The target is a lipoyl-binding domain-containing protein from Ochrophyta, or possibly one domain of it. Its binding site combines strands, a short helical stretch and neighbouring loops.

Target sequence: MFQTIARMSKNITMPRLSPTHTQARIIRLEVSNGDHVVEYDPVFTVECSADLVTPAFRNFPDQKLKMIVETQEEGTITKLETKLLGQWVEVGTNLGVIDDGDPVDGEWMWQAYSTNSNDE

The binder is a nanobody, and it starts as: EVQLVESGGGVVQPGGSLRLSCAASGFTVGDDFMSWVRQAPGKGPEWVSSIIPGRGFRLYADSVKGRFTISRDNSKNTLYLQMNSLRPEDTALYYCAKESADPDDDERYSSQGTLVTVSS

Co-folded model of the target and the binder:
Amino acid sequence: MFQTIARMSKNITMPRLSPTHTQARIIRLEVSNGDHVVEYDPVFTVECSADLVTPAFRNFPDQKLKMIVETQEEGTITKLETKLLGQWVEVGTNLGVIDDGDPVDGEWMWQAYSTNSNDE
Amino acid sequence: EVQLVESGGGVVQPGGSLRLSCAASGFTVGDDFMSWVRQAPGKGPEWVSSIIPGRGFRLYADSVKGRFTISRDNSKNTLYLQMNSLRPEDTALYYCAKESADPDDDERYSSQGTLVTVSS
């Protein structure tokens, strides 16, 4: 067996945003195919299932949150699954690729933050 | 068995910085959702930030985006919150919490809290 150590392009996958979160829905794509992204660039905004927050915090006013997901990878957005916009998809669903010129291997690094400043 | 001990609170002027630490025992910090929660005087608890098991993806409340950074050091079994550009409204008791990924376990495990006061 051989071990690849080279730099890799990454799959964009639906983030796991809570311990019990199983699905999320993209409500807005922040990028298009061909866009170059760098660390901290937003990629999409998701609406998370009702179990976003664990039981310990579920009674907080912000239980129903929208989350902006930012990349921690650099590369070109390709193969973006635009047909999934607005659909509830499972955590881990492949949504596209951040292409850095190397073969695709593994899932992207990301971070997220809430954006619901009462955007009715 | 599970214990969380936080430190690093204090009094700081607006625009200042503090770093909170949360030392864990009885479990491995990298295996669970770890969160920072704050409670301002006379208010209910407010979720601040979380770090996800495994690769350590990070989540933030809108109110702290760009100012606070959650991190962990698995070799020290310790969770951190770096708080920059502090504002008077960040004044609160800050505590860390362990979130169970087991759907049958809804117990919250939290630290006692460390007071952060932001005032001139």

Numbering runs sequentially along each chain, not by an antibody scheme. All structures and binding effects here are computed, and only experiments could confirm them. Each step applies one or more swaps to the best design so far, initially the starting nanobody.

Q: Binder R55 only grazes target E107, W108 and M109. Is R55G predicted to at least match the starting design?

A: No, it falls far short, and no reliable binding pose emerges. Such light contacts hardly explain the loss, though glycine may make the binder loop too flexible.

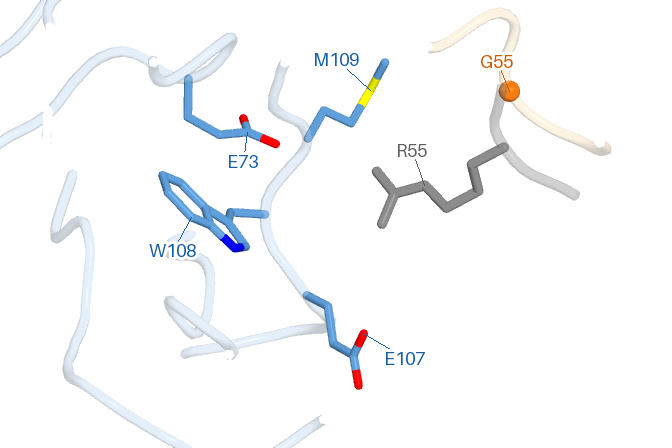
R55G near target E107, W108 and M109, with the old side chain gray, the new residue orange and target residues blue. In every panel, a dashed line is a polar contact in that particular model; the text counts only contacts that most of the models share.

Q: Binder R58 hydrogen-bonds to target Q111 and pairs backbones with A112, while binder R108 rests on target A56. Is R58I/R108K a stronger or weaker binder?

A: Much weaker, by prediction. The complex cannot be modelled with confidence, and this step alone cannot apportion blame between the swaps.

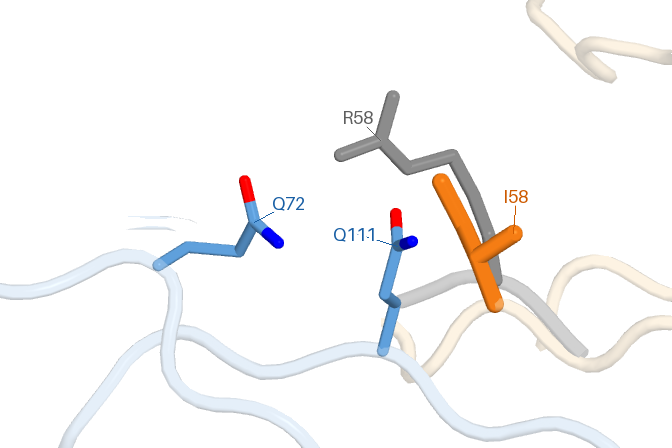
R58I laid onto the earlier pose, beside target Q72 and Q111.

Q: Binder E99 hydrogen-bonds to target T54 and lies against T54 and F57. Which way does E99N shift predicted affinity?

A: Sharply downward, leaving the binder's placement uncertain. Asparagine is shorter and uncharged, so it may fail to reproduce the bond to T54.

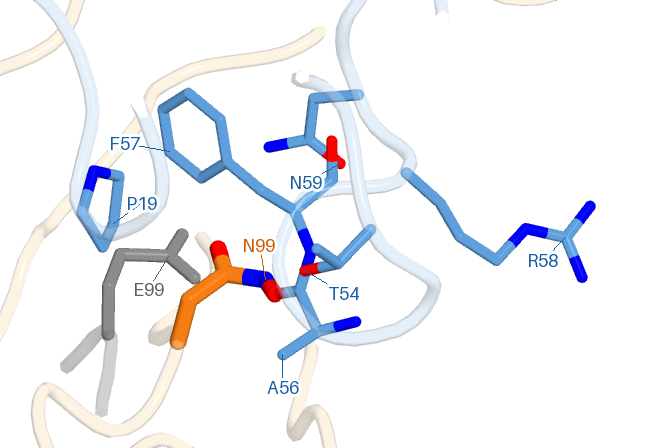
E99N among target P19, T54, A56 and F57.

Q: R58I alone replaces the binder residue that bonds to target Q111 and A112. Does it weaken binding?

A: Yes, predicted binding is far weaker, with no dependable pose, even without R108K. Isoleucine may be a poor neighbour for polar Q111.

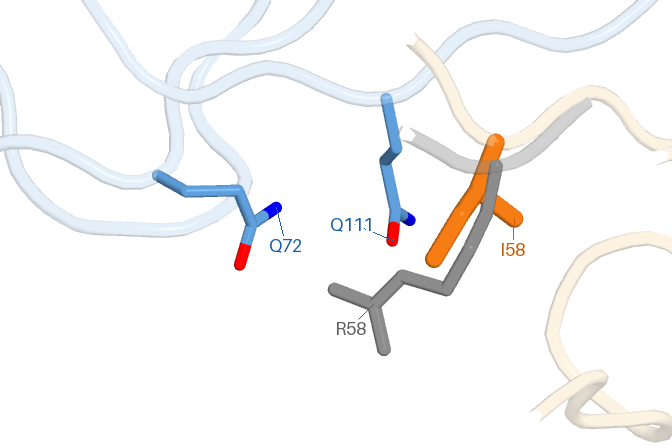
R58I overlaid on the earlier pose, with target Q72 and Q111.

Q: What verdict would you give R58Q, which puts a neutral, polar side chain at that same contact with target Q111 and A112?

A: Unfavourable; predicted binding goes down, though less than with isoleucine. The pose is again uncertain, so polarity alone seems insufficient here.

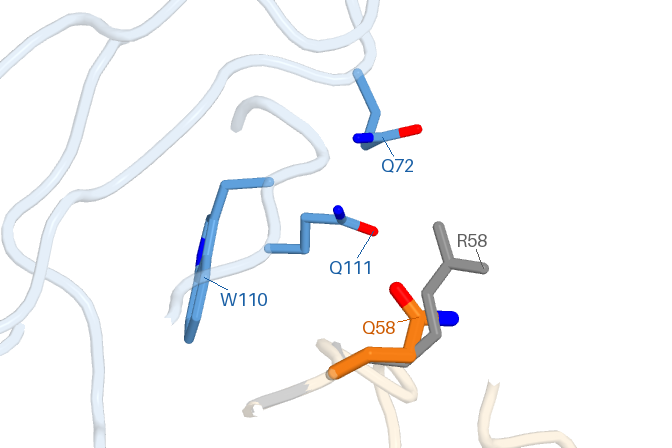
R58Q placed on the earlier pose, near target Q72, W110 and Q111.

Q: Binder F33 lies against target L17, S18 and P19, and binder P53 brushes target R16. Is F33V/P53E at least as good as the best design so far?

A: No, it is predicted to fall well short and has no trustworthy pose. Valine probably covers too little of this target loop, although losing the proline could also matter.

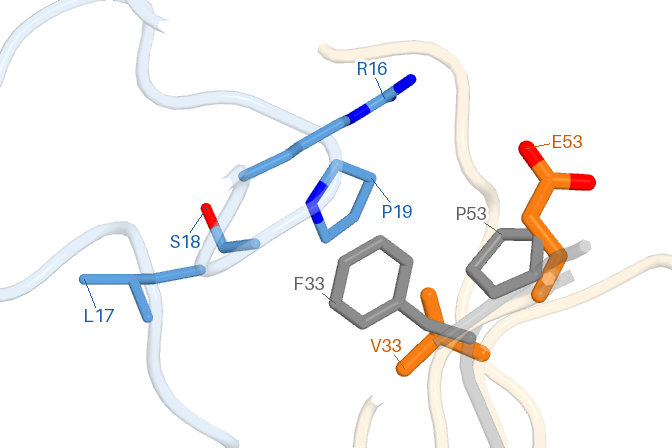
F33V/P53E beside target R16, L17, S18 and P19.

Q: R55F/R58M changes both the binder's light contact with target E107, W108 and M109 and its partner for target Q111 and A112. Is binding stronger or weaker?

A: Far weaker in the prediction, with no clear docking arrangement. Trading two charged residues for hydrophobic ones may suit this partly polar surface badly, but neither swap is isolated.

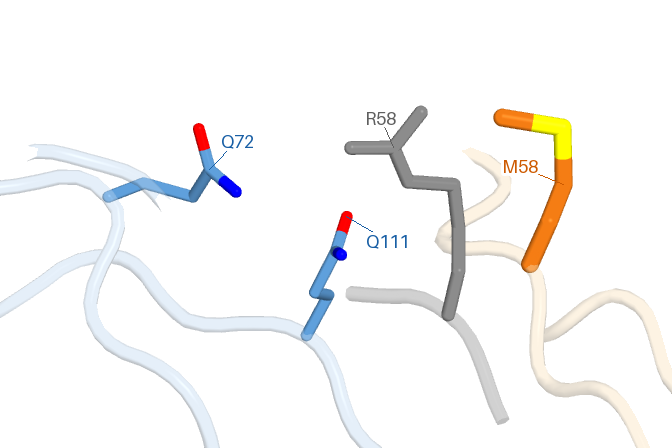
R58M near target Q72 and Q111.

Q: Binder L59 nestles among target L17, M67, W110 and A112, next to binder R58 and its bonds to Q111 and A112. Which way does R58N/L59I shift affinity?

A: Neither way; predicted affinity is about level, and the swaps are not kept. I59 touches the same residues, while N58 retains the backbone bond to A112 without the bond to Q111. Arginine therefore appears dispensable, at least alongside I59.

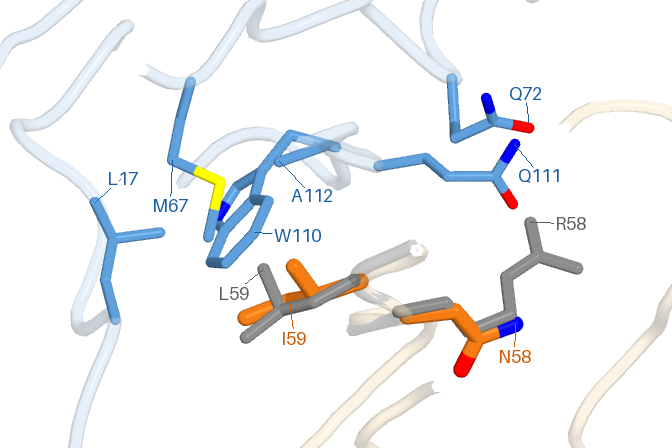
R58N/L59I with target L17, M67, W110, Q111 and A112.

Q: Binder S100 has only a glancing contact with target P19. Does S100D make the binder weaker?

A: No, computed binding is essentially unchanged, and the starting design stays. D100 gains a backbone hydrogen bond to target R58, but binder V37 and A97 lose contact with target F57, and binder E99 loses its bond to T54. The gain and losses may offset each other.

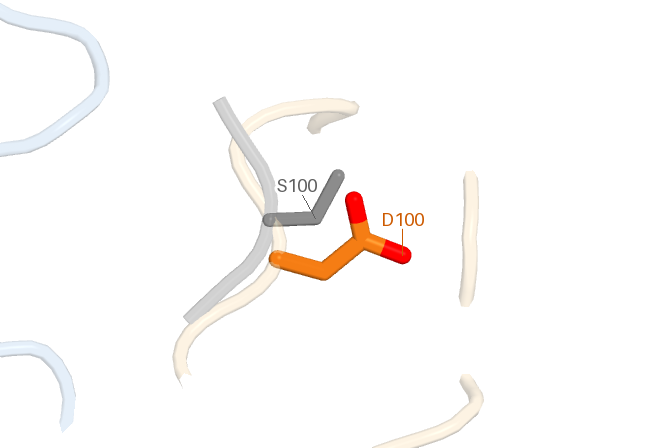
S100D, with no target residue close enough to be drawn.

Q: Binder F57 leans on target M109 and W110, and binder R58 bonds to Q111 and A112. What is your verdict on F57L/R58Q?

A: Strongly unfavourable for predicted binding, with no convincing pose. R58Q already hurts alone, and the larger drop suggests that leucine adds a cost.

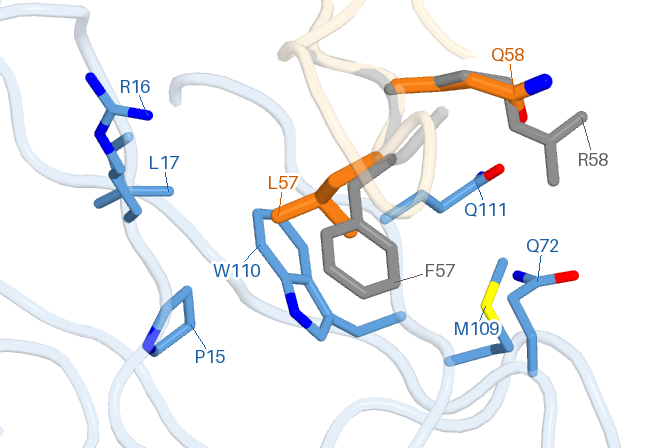
F57L/R58Q laid onto the earlier pose, near target M109, W110 and Q111.

Q: Binder I52 touches target W110, while binder R55 skims target E107, W108 and M109. Does I52F/R55W hold its own against the best design so far?

A: No, expected binding is far poorer, and the binder cannot be placed reliably. Two bulky rings may crowd this region, though either could be responsible.

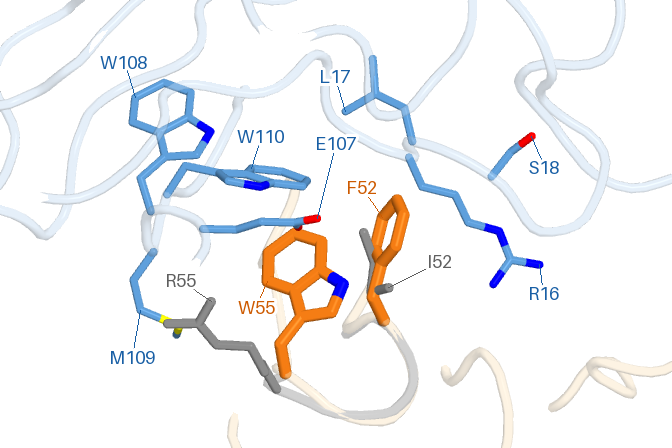
I52F/R55W overlaid on the earlier pose, near target E107, W108, M109 and W110.

Q: F33W enlarges the binder ring that meets target L17, S18 and P19. Is this variant stronger or weaker?

A: Stronger, by prediction, and it becomes the best design so far. W33 keeps those contacts and also reaches target R16. Its broader ring system probably covers the loop more fully.

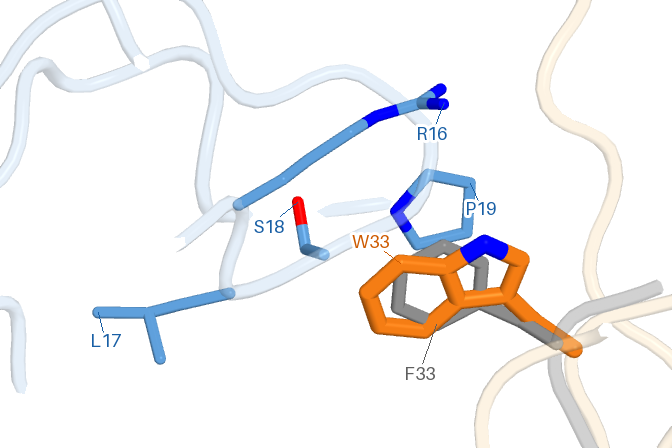
F33W against target R16, L17, S18 and P19.

Q: In this design, binder R58 makes just its backbone bond with target A112, and binder A101 touches target P19. Which way does R58I/A101N move predicted affinity?

A: Steeply downward, with no reliable pose. This agrees with the earlier result for R58I, and the contribution of A101N remains unknown.

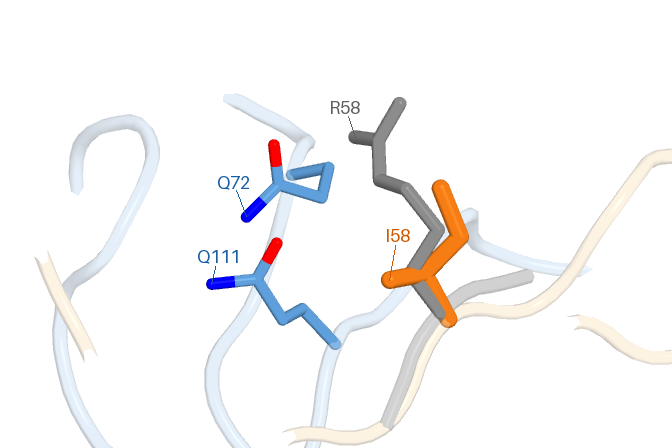
R58I set on the earlier pose, next to target Q72 and Q111.

Q: Binder L59 now sits against target L17 and M67. Does L59F weaken binding?

A: Yes, modelled binding is much weaker and the pose becomes uncertain. This hydrophobic patch accommodates leucine, or isoleucine in R58N/L59I, but may lack room for a rigid ring.

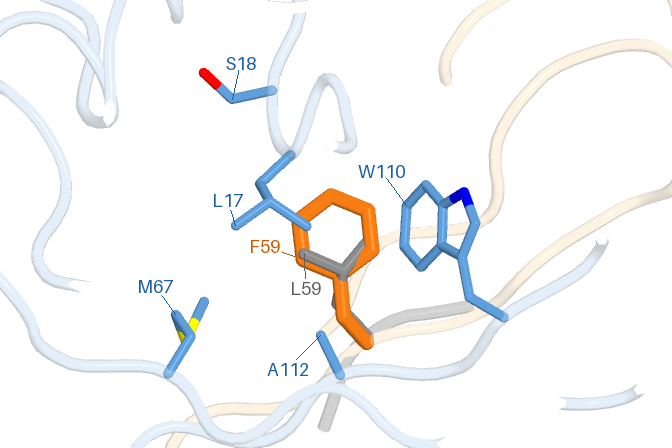
L59F among target L17, M67, W110 and A112.

Q: Binder E107 makes no lasting target contact, while binder R108 rests on target A56 and now hydrogen-bonds to its backbone. What verdict does E107D/R108Y earn?

A: Highly favourable; predicted binding rises greatly, and both swaps join W33 in the best design so far. D107 still has no steady contact, and Y108 lies on A56 without the hydrogen bond. A flat ring may suit this small hydrophobic spot on the helix, but the contacts do not explain so large a gain, and neither swap is tested alone.

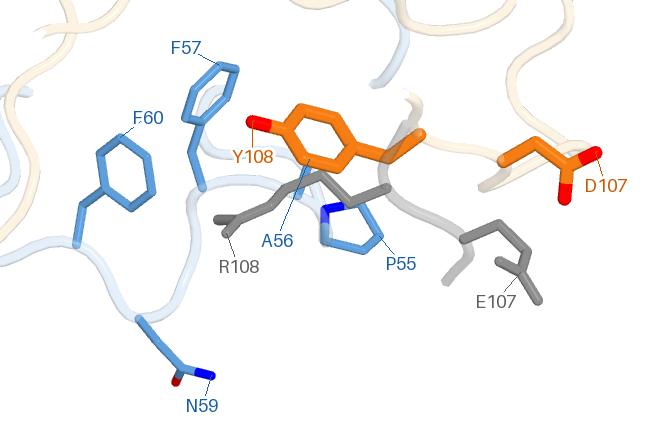
E107D/R108Y near target P55, A56, F57 and F60.

Q: Binder E99 still bonds to target T54 and touches T54 and F57. Does E99M at least equal the best design so far?

A: No, its predicted binding falls far short. M99 touches target P19 and T54 but loses the hydrogen bond and the F57 contact. Together with E99N, this suggests that both glutamate's reach and its carboxylate matter.

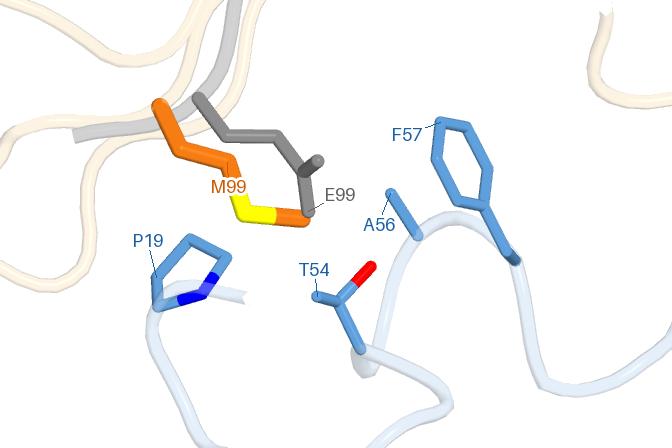
E99M beside target P19, T54, A56 and F57.

Q: Binder R55 now bonds to the backbone of target E107 and leans on M109, while binder R58 pairs backbones with target A112. Is R55G/R58I stronger or weaker?

A: Much weaker, as computed, and without a credible pose. Each swap is harmful alone in the starting design, and the changes since then apparently cannot compensate.

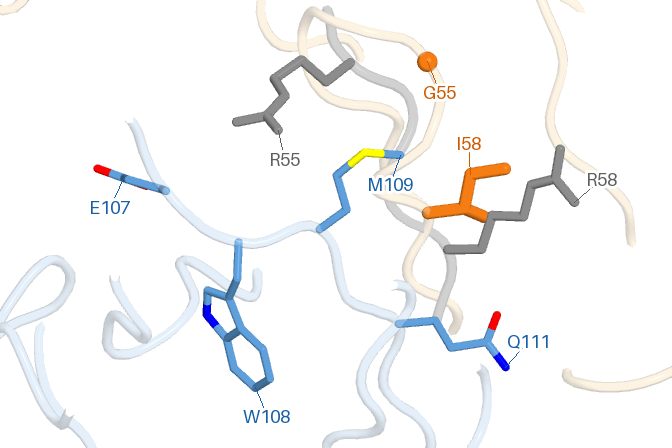
R55G/R58I with target E107, W108, M109 and Q111.

Q: Binder W33 currently covers target L17, S18 and P19. In which direction does W33L shift affinity?

A: Downward; predicted affinity drops heavily, and no firm pose is found. As with valine earlier, a smaller aliphatic side chain probably cannot replace an aromatic face against this loop.

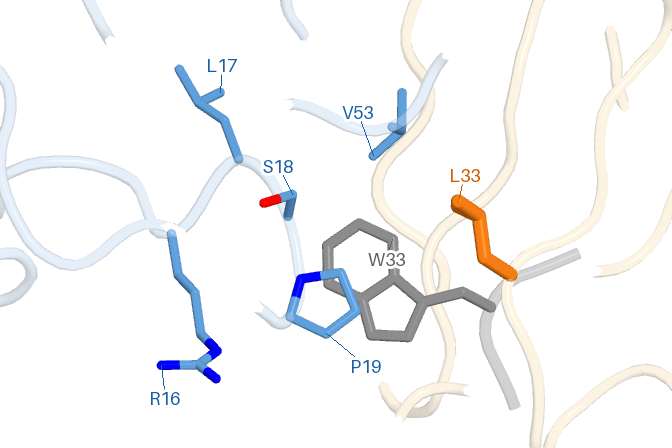
W33L near target R16, L17, S18 and P19.

Q: Binder F57 still rests on target M109 and W110. Does F57N make the binder weaker?

A: No, it is predicted to be stronger, and the swap is kept. N57 preserves both contacts and adds a hydrogen bond to the backbone of W110, which the side chains of phenylalanine and leucine cannot form. That bond may explain the gain, along with nearby adjustments: binder W33 regains target R16, R55 bonds to the backbone of target W108, and L59 touches target W110 as I52 lets go of it.

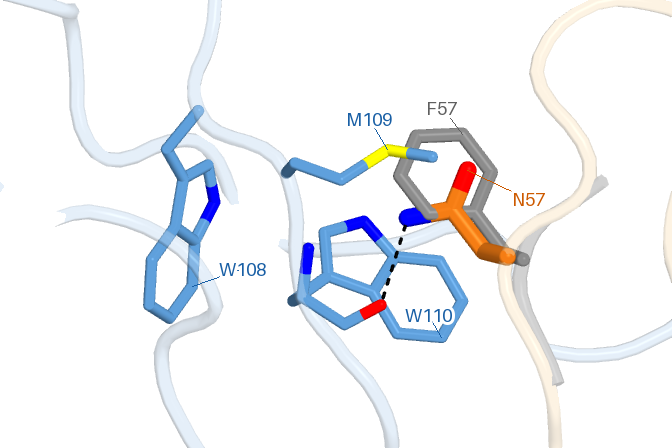
F57N beside target W108, M109 and W110.

The best design overall carries F33W/F57N/E107D/R108Y. It has a confidently modelled interface and is predicted to bind far better than the start.

Final sequence: EVQLVESGGGVVQPGGSLRLSCAASGFTVGDDWMSWVRQAPGKGPEWVSSIIPGRGNRLYADSVKGRFTISRDNSKNTLYLQMNSLRPEDTALYYCAKESADPDDDDYYSSQGTLVTVSS

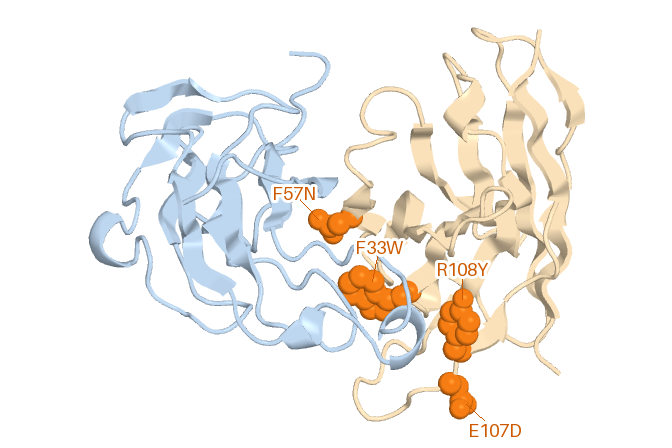
The final complex, with the target pale blue, the binder pale orange and the side chains of F33W/F57N/E107D/R108Y as orange spheres.

Against this target, the predictions favour a binder that pairs with a target strand, with binder R58 and Y60 bonding through their backbones to target A112, and Y60 also to S114. Salt bridges from binder D62 to target K64 and from binder K65 to target E70 accompany that pairing. Binder V37 and P45 supply hydrophobic contact with the patch formed by target F57 and F60.

Around this core, the predictions favour a broad aromatic at binder position 33 for the target loop from R16 to P19, a medium aliphatic at 59 for target L17 and M67, and a small amide at 57 for the backbone of target W110. They also favour glutamate at 99 facing target T54, arginine at 55, and tyrosine at 108 over target A56, taken together with aspartate at 107. Position 58 does well with arginine, or with asparagine when paired with I59.

The predictions argue against shrinking binder position 33, putting phenylalanine at 59 or glycine at 55, using isoleucine or glutamine at 58, and replacing E99 with asparagine or methionine. Aromatics at 52 and 55 also look unpromising, although they appear only in combined swaps.